The target is the RNA-binding protein KhpA from Verrucomicrobiae.

Target sequence: MQAFLEFVVKELVDEPEAVSVTPAERGGLTVYEVRVARQDAGKIIGRRGGTIQAIRSVLQVGAAKAGRRCTVDLVEDDLVEDK

Starting nanobody, numbered sequentially along the chain: QVQLVESGGGLVQAGGSLRLSCAVSGRTFSSLPAGWFRQAPGKEREFVATINLILGLILYADSVKGRFTISRDTAKNMVFLQMNSLKIEDTALYYCAVGRGLLSLYIDDEAFYDYWGQGTQVTVSS

This is the structural model for those sequences.
């Protein structure tokens, strides 16, 4: 759930104070929208997406137990691109 | 604010070609999922072609596959739709859209798009 994702993401990044996790409903799916500092995005994605896939797999087990469909995504809004 | 401006629409004969362009400006993220949806009069808006470059994912509606090609210029923050072998059934208002989810797999679902242009009209005549 949200608290689990916040804990995991904060342990993976260099700027844990910039981490937020918020639920959003999209097309009948609950999407946990993760926001991190831009330099930390790669740490959440991981090599070939391995880290984000592992997080999604754990979330799927919990979601199945609760009878809900959910996923997690890295969201970039309000960020200014560095060059 | 993020702004999307479509161009390239117009009137074309069946069998012809058009290239749609979408300029994305403001606080834009050049790698965000993007693409094209269309709405014909009296119909619901439908998925046409979308792209998530981070995932290497490109999806086309069955009705346009093989005829339309989506591409993206991340340096200029532009999205393009090359439309070949146009049919009367392709007549619609074409919208450019961008989503906020970097890793979204649901790029063919309009619910996953947060920023929309005003649309550009494509009219295909016999």
């Amino acid at each position: 759930m949200q608290a689990f994702l916040e804990f995991v993401v904060k342990e993976l990044v260099d700027e844990p104070e910039a981490v937020s996790v918020t639920p959003a409903e999209r097309g009948g799916l609950t999407v946990y929208e993760v926001r991190v500092a831009r330099q930390d995005a790669g740490k959440i994605i991981g090599r070939r997406g391995g880290t984000i896939q592992a997080i999604r797999s754990v979330l799927q087990v919990g979601a199945a137990k609760a009878g809900r469909r959910c996923t997690v995504d890295l969201v970039e809004d309000d960020l200014v691109e560095d060059k | 604010q993020v702004q999307l401006v479509e161009s390239g629409g117009g009137l074309v004969q069946a069998g012809g070609s058009l290239r749609l362009s979408c300029a994305v400006s403001g606080r834009t993220f050049s790698s965000l999922p993007a693409g094209w949806f269309r709405q014909a009069p009296g119909k619901e808006r439908e998925f046409v072609a979308t792209i998530n470059l981070i995932l290497g994912l490109i999806l086309y509606a069955d009705s346009v596959k093989g005829r339309f090609t989506i591409s993206r210029d991340t340096a200029k923050n532009m999205v393009f739709l090359q439309m070949n072998s146009l049919k009367i059934e392709d007549t619609a208002l074409y919208y450019c859209a961008v989503g906020r989810g970097l890793l979204s797999l649901y790029i063919d679902d309009e619910a996953f798009y947060d920023y929309w242009g005003q649309g550009t009209q494509v009219t295909v005549s016999s």

Every structure and binding outcome here is computed rather than measured.

Problem: What do R100H, L103S and Y113W in the nanobody's CDR3 do?

Solution: Predicted affinity falls, and the starting design remains the template. R100 forms salt bridges with target E33 and D77, L103 rests against target I45 and I52, and Y113 only grazes target R26. The variant has no reliable pose, possibly because histidine is shorter and mostly neutral while serine offers little hydrophobic surface.

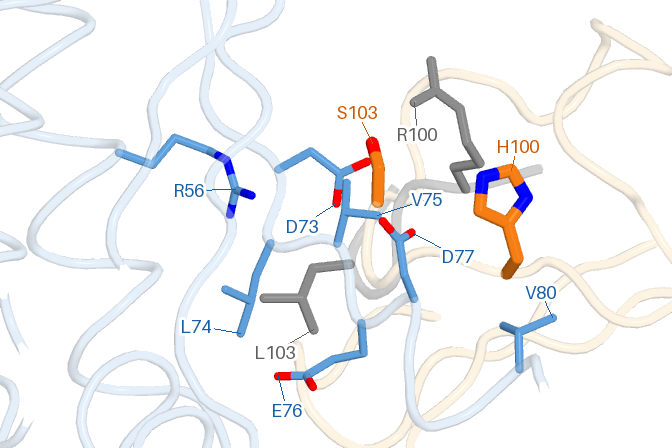
R100H and L103S near target R56, D73 and D77, with old side chains gray, new ones orange and target residues blue, as in all close-ups. The close-ups each come from a single predicted structure, whose polar contacts are dashed; only those that persist from model to model count as bonds in the text.

Problem: How does the template respond to T28R and F29S in CDR1, with L105E in CDR3?

Solution: Predicted binding is improved, and this variant becomes the template. E105 turns a glancing contact with target R56 into a salt bridge. R28 reaches target D82, though it lies against the like-charged target R38. S29 replaces phenylalanine's packing with a backbone hydrogen bond to target E76, which binder R27 now also engages. Better charge pairing may explain the gain, but no mutation is isolated.

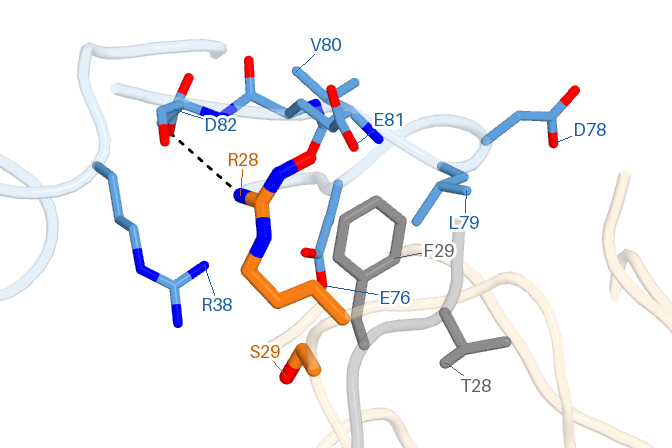
T28R and F29S near target R38, E76 and D82.

Problem: What follows from R27M in CDR1, with L102I and L103G in CDR3?

Solution: Predicted affinity falls sharply, so the template stays. Methionine cannot keep R27's salt bridges to target E76 and D78, and glycine removes the side chain touching target I45, I52 and L74. Isoleucine's branching may also disturb L102's backbone pairing with target L74. No convincing complex emerges.

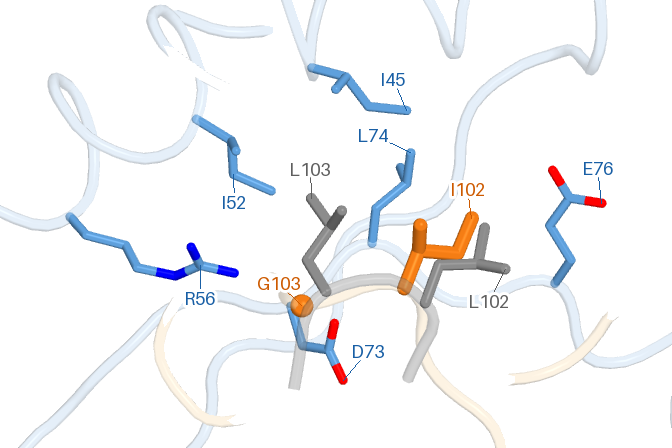
L103G and L102I near target I45, I52 and L74.

Problem: What happens with R100G, Y113G and D114Y in CDR3?

Solution: They are predicted to weaken binding greatly and are dropped. The pose becomes uncertain, plausibly because R100 can no longer pair with target E33, nor D114 with target R26. The added glycines may also loosen the loop.

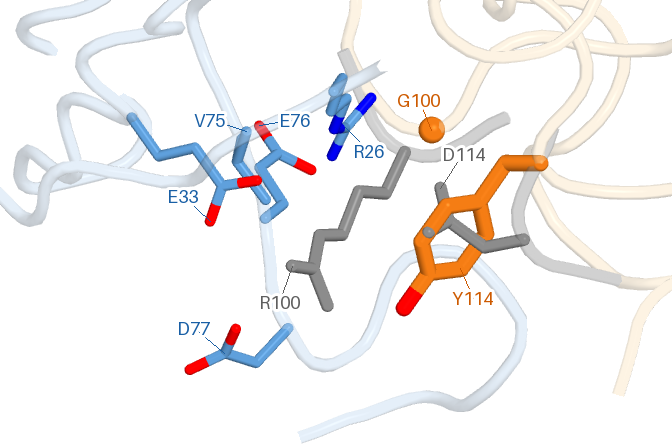
R100G and D114Y near target R26 and E33.

Problem: How do the CDR3 mutations L102Y, Y106L and A111G fare?

Solution: Predicted binding is much reduced, and the template stands. In the template, L102 lies against target L74, Y106 covers target L29, and A111's backbone bonds to target R26. Reshaping these contacts together may spoil the fit, although no dependable pose shows how.

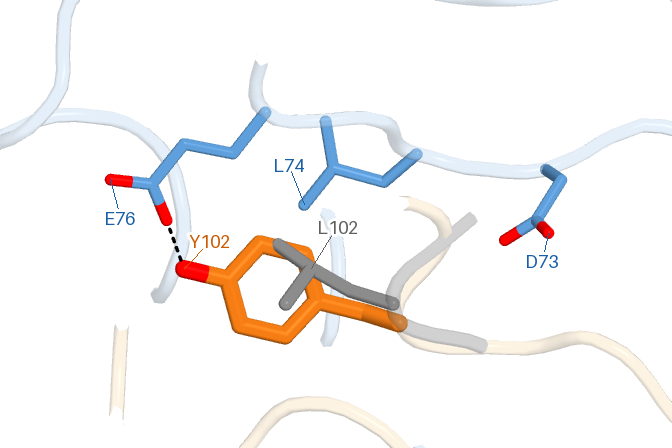
L102Y near target D73, L74 and E76.

Problem: What is the effect of R27Y in CDR1 with L102A in CDR3?

Solution: Predicted affinity falls, and neither is kept. Tyrosine lacks the charge that R27 offers to target E76 and D78, while alanine covers less of target L74 than leucine does. Either loss could account for the unresolved pose.

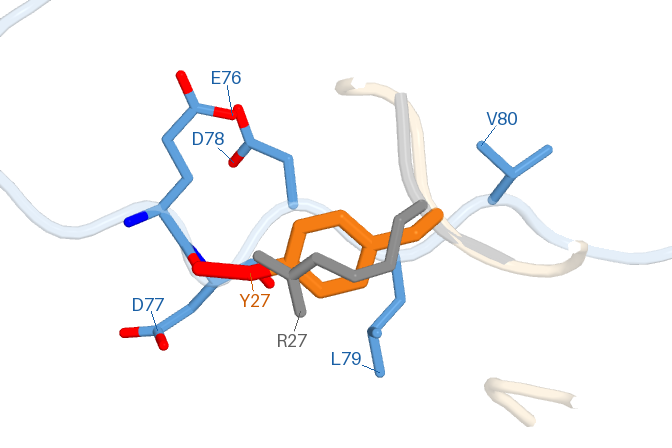
R27Y near target E76, D77 and D78.

Problem: What do G101L, L103F and S104F do in CDR3?

Solution: The combination is predicted to weaken binding and is set aside. L101 adds packing against target R26, E33 and D73, and F104 keeps the backbone bond to target D73. However, F103 loses leucine's contacts with target L74 and R56, and binder R27 lets go of target E76. The extra bulk may shift the binder, costing more than it adds.

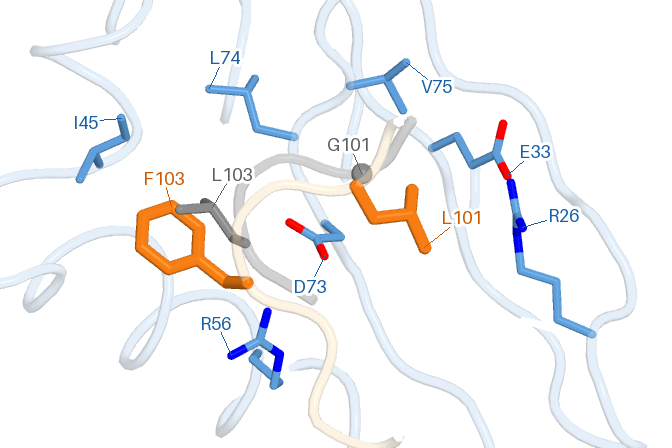
L103F and G101L near target R26, E33, I45 and D73.

Problem: How does R28D in CDR1 fare alongside G101L and F112E in CDR3?

Solution: Predicted affinity falls steeply, leaving the template in place. Aspartate would face R28's former partner, the acidic target D82, and glutamate puts charge where F112 covers target R26, L29 and V31. Leucine also adds bulk beside target D73. With no credible pose, these remain possible causes only.

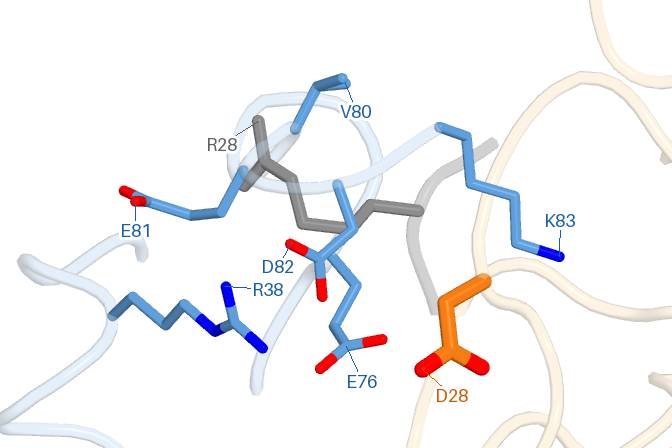
R28D near target R38, E76 and D82.

Problem: What comes of R28T in CDR1, I54V in CDR2 and L103N in CDR3?

Solution: Predicted affinity rises, and this variant is the new template. N103 gives up leucine's contact with target I45 but still touches target I52, and it hydrogen-bonds to target Q53 and the backbone of target V72 and L74. A small amide seems well suited to this exposed strand edge. V54 now meets target I45, and binder L55 meets target Q53. T28 withdraws from target R38 and D82, while binder R27 switches from target E76 to D82. The credit cannot be divided.

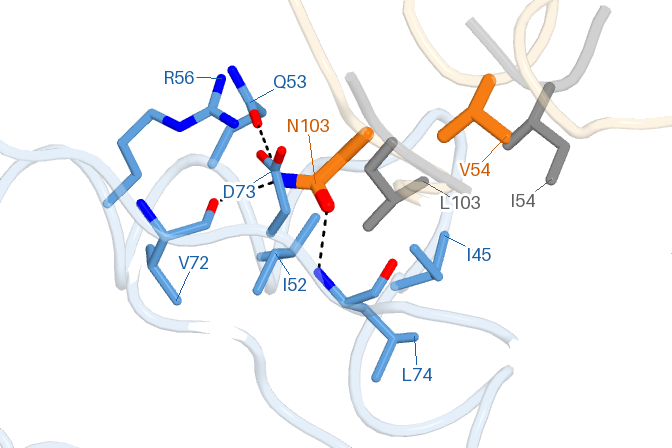
L103N and I54V near target I45, Q53, V72 and L74.

Problem: What do R27K and L32D do in CDR1?

Solution: Predicted binding is greatly reduced, with no trustworthy pose, so both are discarded. Lysine keeps the charge with which R27 binds target D82, though not its shape. Aspartate replaces a leucine resting on target E76, making repulsion a plausible cause.

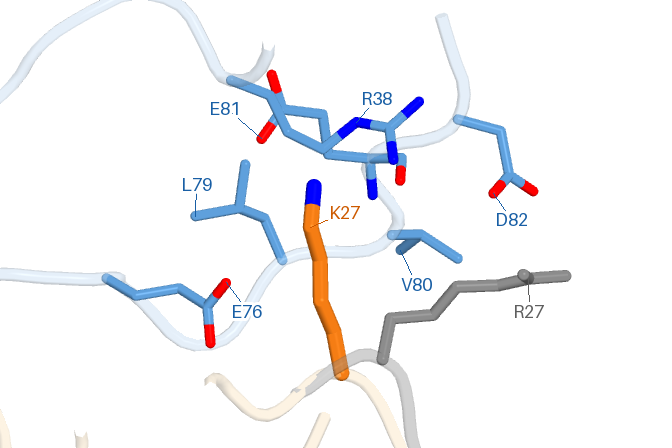
R27K, laid onto the template's pose, near target E76 and D82.

Problem: How do F112W and Y113M in CDR3 affect the design?

Solution: They are predicted to strengthen binding, and both enter the template. W112 keeps phenylalanine's contacts with target R26 and V31 and extends to target L29 and T71, so the larger ring probably covers this sheet surface better. M113, like tyrosine, only brushes target R26. Elsewhere, binder S104 hydrogen-bonds to target D73 and binder Q1 to target D78, while binder R27 loses its salt bridge.

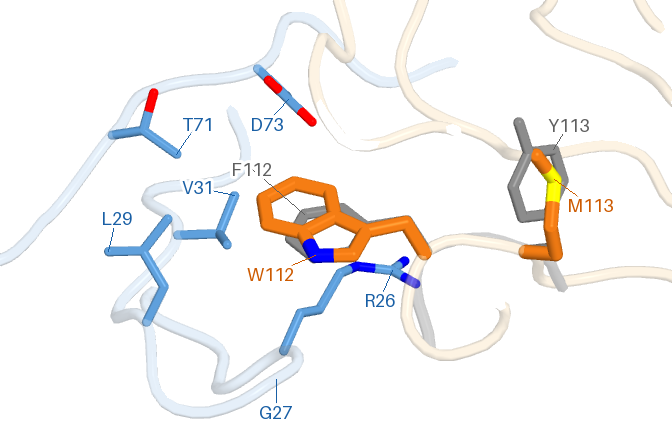
F112W and Y113M near target R26, L29, V31 and T71.

Problem: What results from T28R and S31T in CDR1, with G56D in CDR2?

Solution: Predicted binding is essentially unchanged, and the template is retained. R28 lies against target R38 without a salt bridge, T31 makes no lasting contact, and D56 only skims target R48. Binder Q1 and V2 lose touch with target D78.

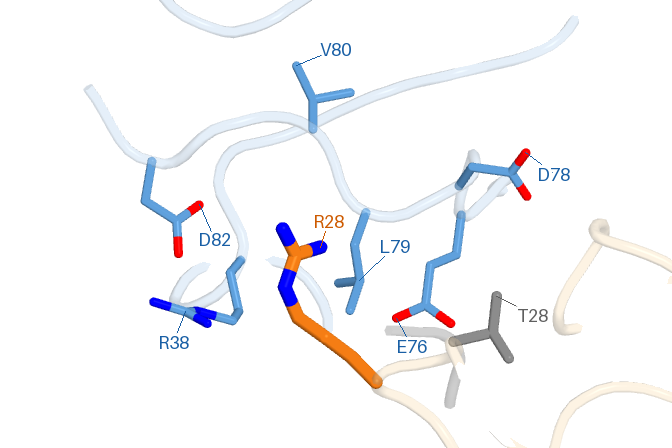
T28R near target R38, E76 and D82.

Problem: What about T28N and S29E in CDR1, with D114Y in CDR3?

Solution: Predicted affinity falls markedly, and none is adopted. T28 contributes little contact, but S29 bonds to target E76, which glutamate could repel. Tyrosine also removes D114's salt bridge to target R26. The model cannot place the variant with confidence.

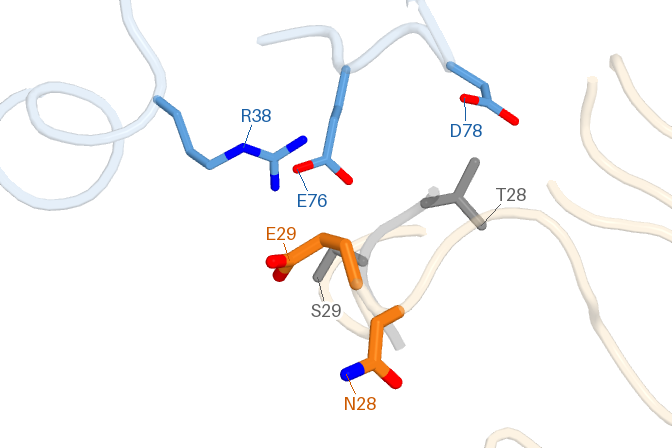
S29E and T28N, laid onto the template's pose, near target R38, E76 and D78.

Problem: What happens when S29F in CDR1 and N103L and W112F in CDR3 restore the starting residues?

Solution: Predicted binding is strongly reduced, so the template holds. F29 trades the hydrogen bond to target E76 for packing, and F112 no longer reaches target T71. L103 regains target I45 but loses asparagine's bonds to the backbone of target V72 and L74, and binder V54 leaves target I45. This supports S29, N103 and W112 as a group.

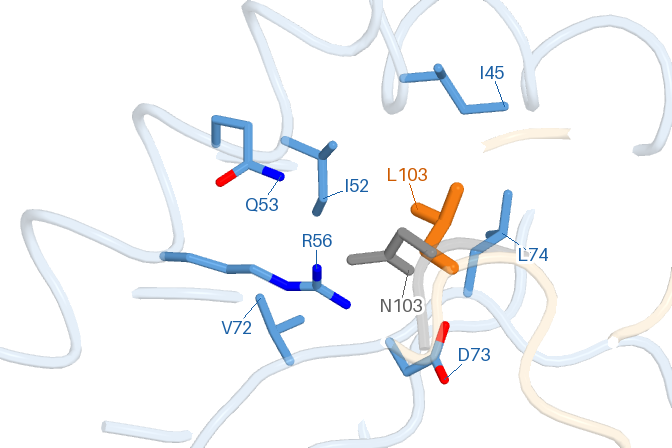
N103L near target I45, I52, V72 and L74.

Problem: How does CDR3 take G101D, S104R and A111P?

Solution: These are predicted to weaken binding severely and are not carried forward. Aspartate brings like charge near target D73, arginine is much larger than the serine bonded to that residue, and proline constrains the backbone that binds target R26. Any of these might explain the lack of a settled pose.

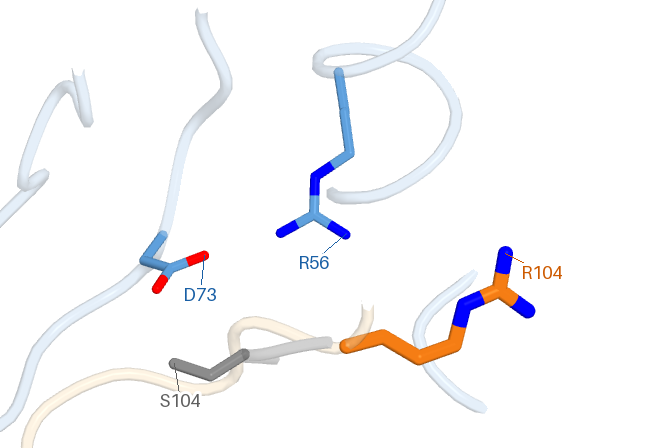
S104R, laid onto the template's pose, near target R56 and D73.

Problem: What do S29F in CDR1 and N103P and W112F in CDR3 yield?

Solution: Predicted affinity falls a long way, and the template stays. Unlike the version with leucine at 103, this variant has no reliable pose. Proline lacks both a side-chain amide and a backbone NH, so it probably fits poorly beside target V72 and L74.

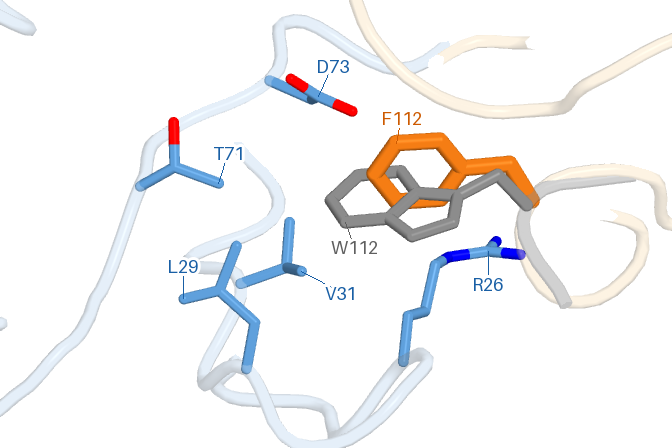
W112F, laid onto the template's pose, near target L29, V31 and T71.

Problem: What is the effect of G26D and S29M in CDR1, with L102Q in CDR3?

Solution: Predicted binding is heavily reduced, and the mutations are dropped. Binder G26 has no steady contact, but S29 bonds to target E76 and L102 lies against target L74. Polar glutamine may suit that hydrophobic neighbor poorly, though the pose is too uncertain to tell.

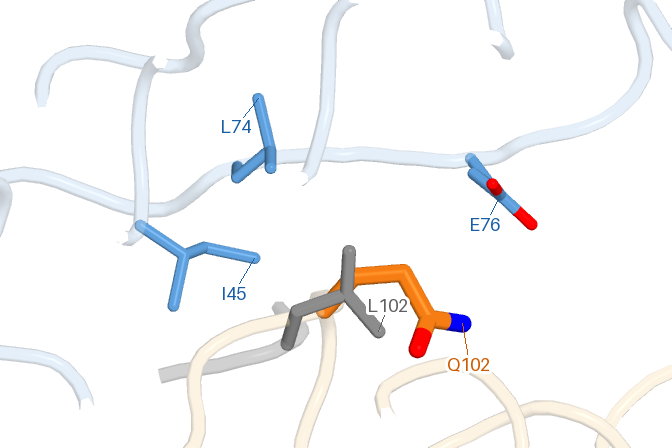
L102Q near target I45, L74 and E76.

Problem: What do T28R and S31T in CDR1 do without G56D?

Solution: Predicted binding is about the same, so the template is kept. R28 touches target R38 and L79, T31 stays clear, and binder Q1 loses its bond to target D78. The added packing may be offset by like charge, and omitting G56D makes no evident difference.

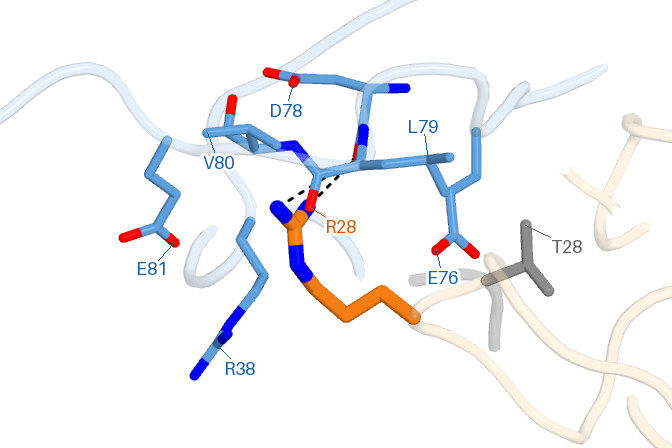
T28R near target R38, E76 and L79.

The best design overall carries F29S, I54V, L103N, L105E, F112W and Y113M. Its predicted binding is far better than the starting design's, with moderate confidence in the modelled interface.

Final sequence: QVQLVESGGGLVQAGGSLRLSCAVSGRTSSSLPAGWFRQAPGKEREFVATINLVLGLILYADSVKGRFTISRDTAKNMVFLQMNSLKIEDTALYYCAVGRGLNSEYIDDEAWMDYWGQGTQVTVSS

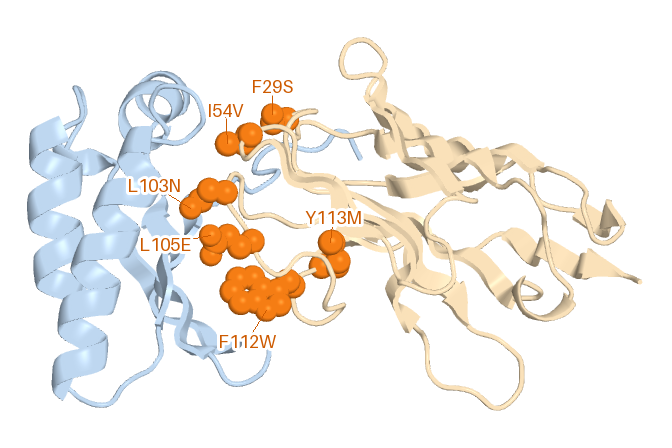
The final complex, with the target pale blue, the binder pale orange and side chains that differ from the start as orange spheres.

Although the mutations were tested only in groups, the predictions favor a CDR3 that follows the target's V72–E76 edge, using the backbones of binder R100 and L102, leucine's side chain against target L74, asparagine at 103 and serine at 104 beside target D73. They favor matching charges around it: binder R100 with target E33 and D77, binder E105 with target R56, and binder D114 with target R26. Aromatic binder residues Y106 and W112 cover the sheet around target L29 and V31, while V54 and L55 meet target I45 and Q53. A small polar residue at binder position 29 appears to suit target E76.

The predictions disfavor variants that put acidic residues near target D73 or E76, remove the CDR3 salt bridges, replace binder L102, crowd positions 101–104, or introduce glycine or proline at CDR3 contacts.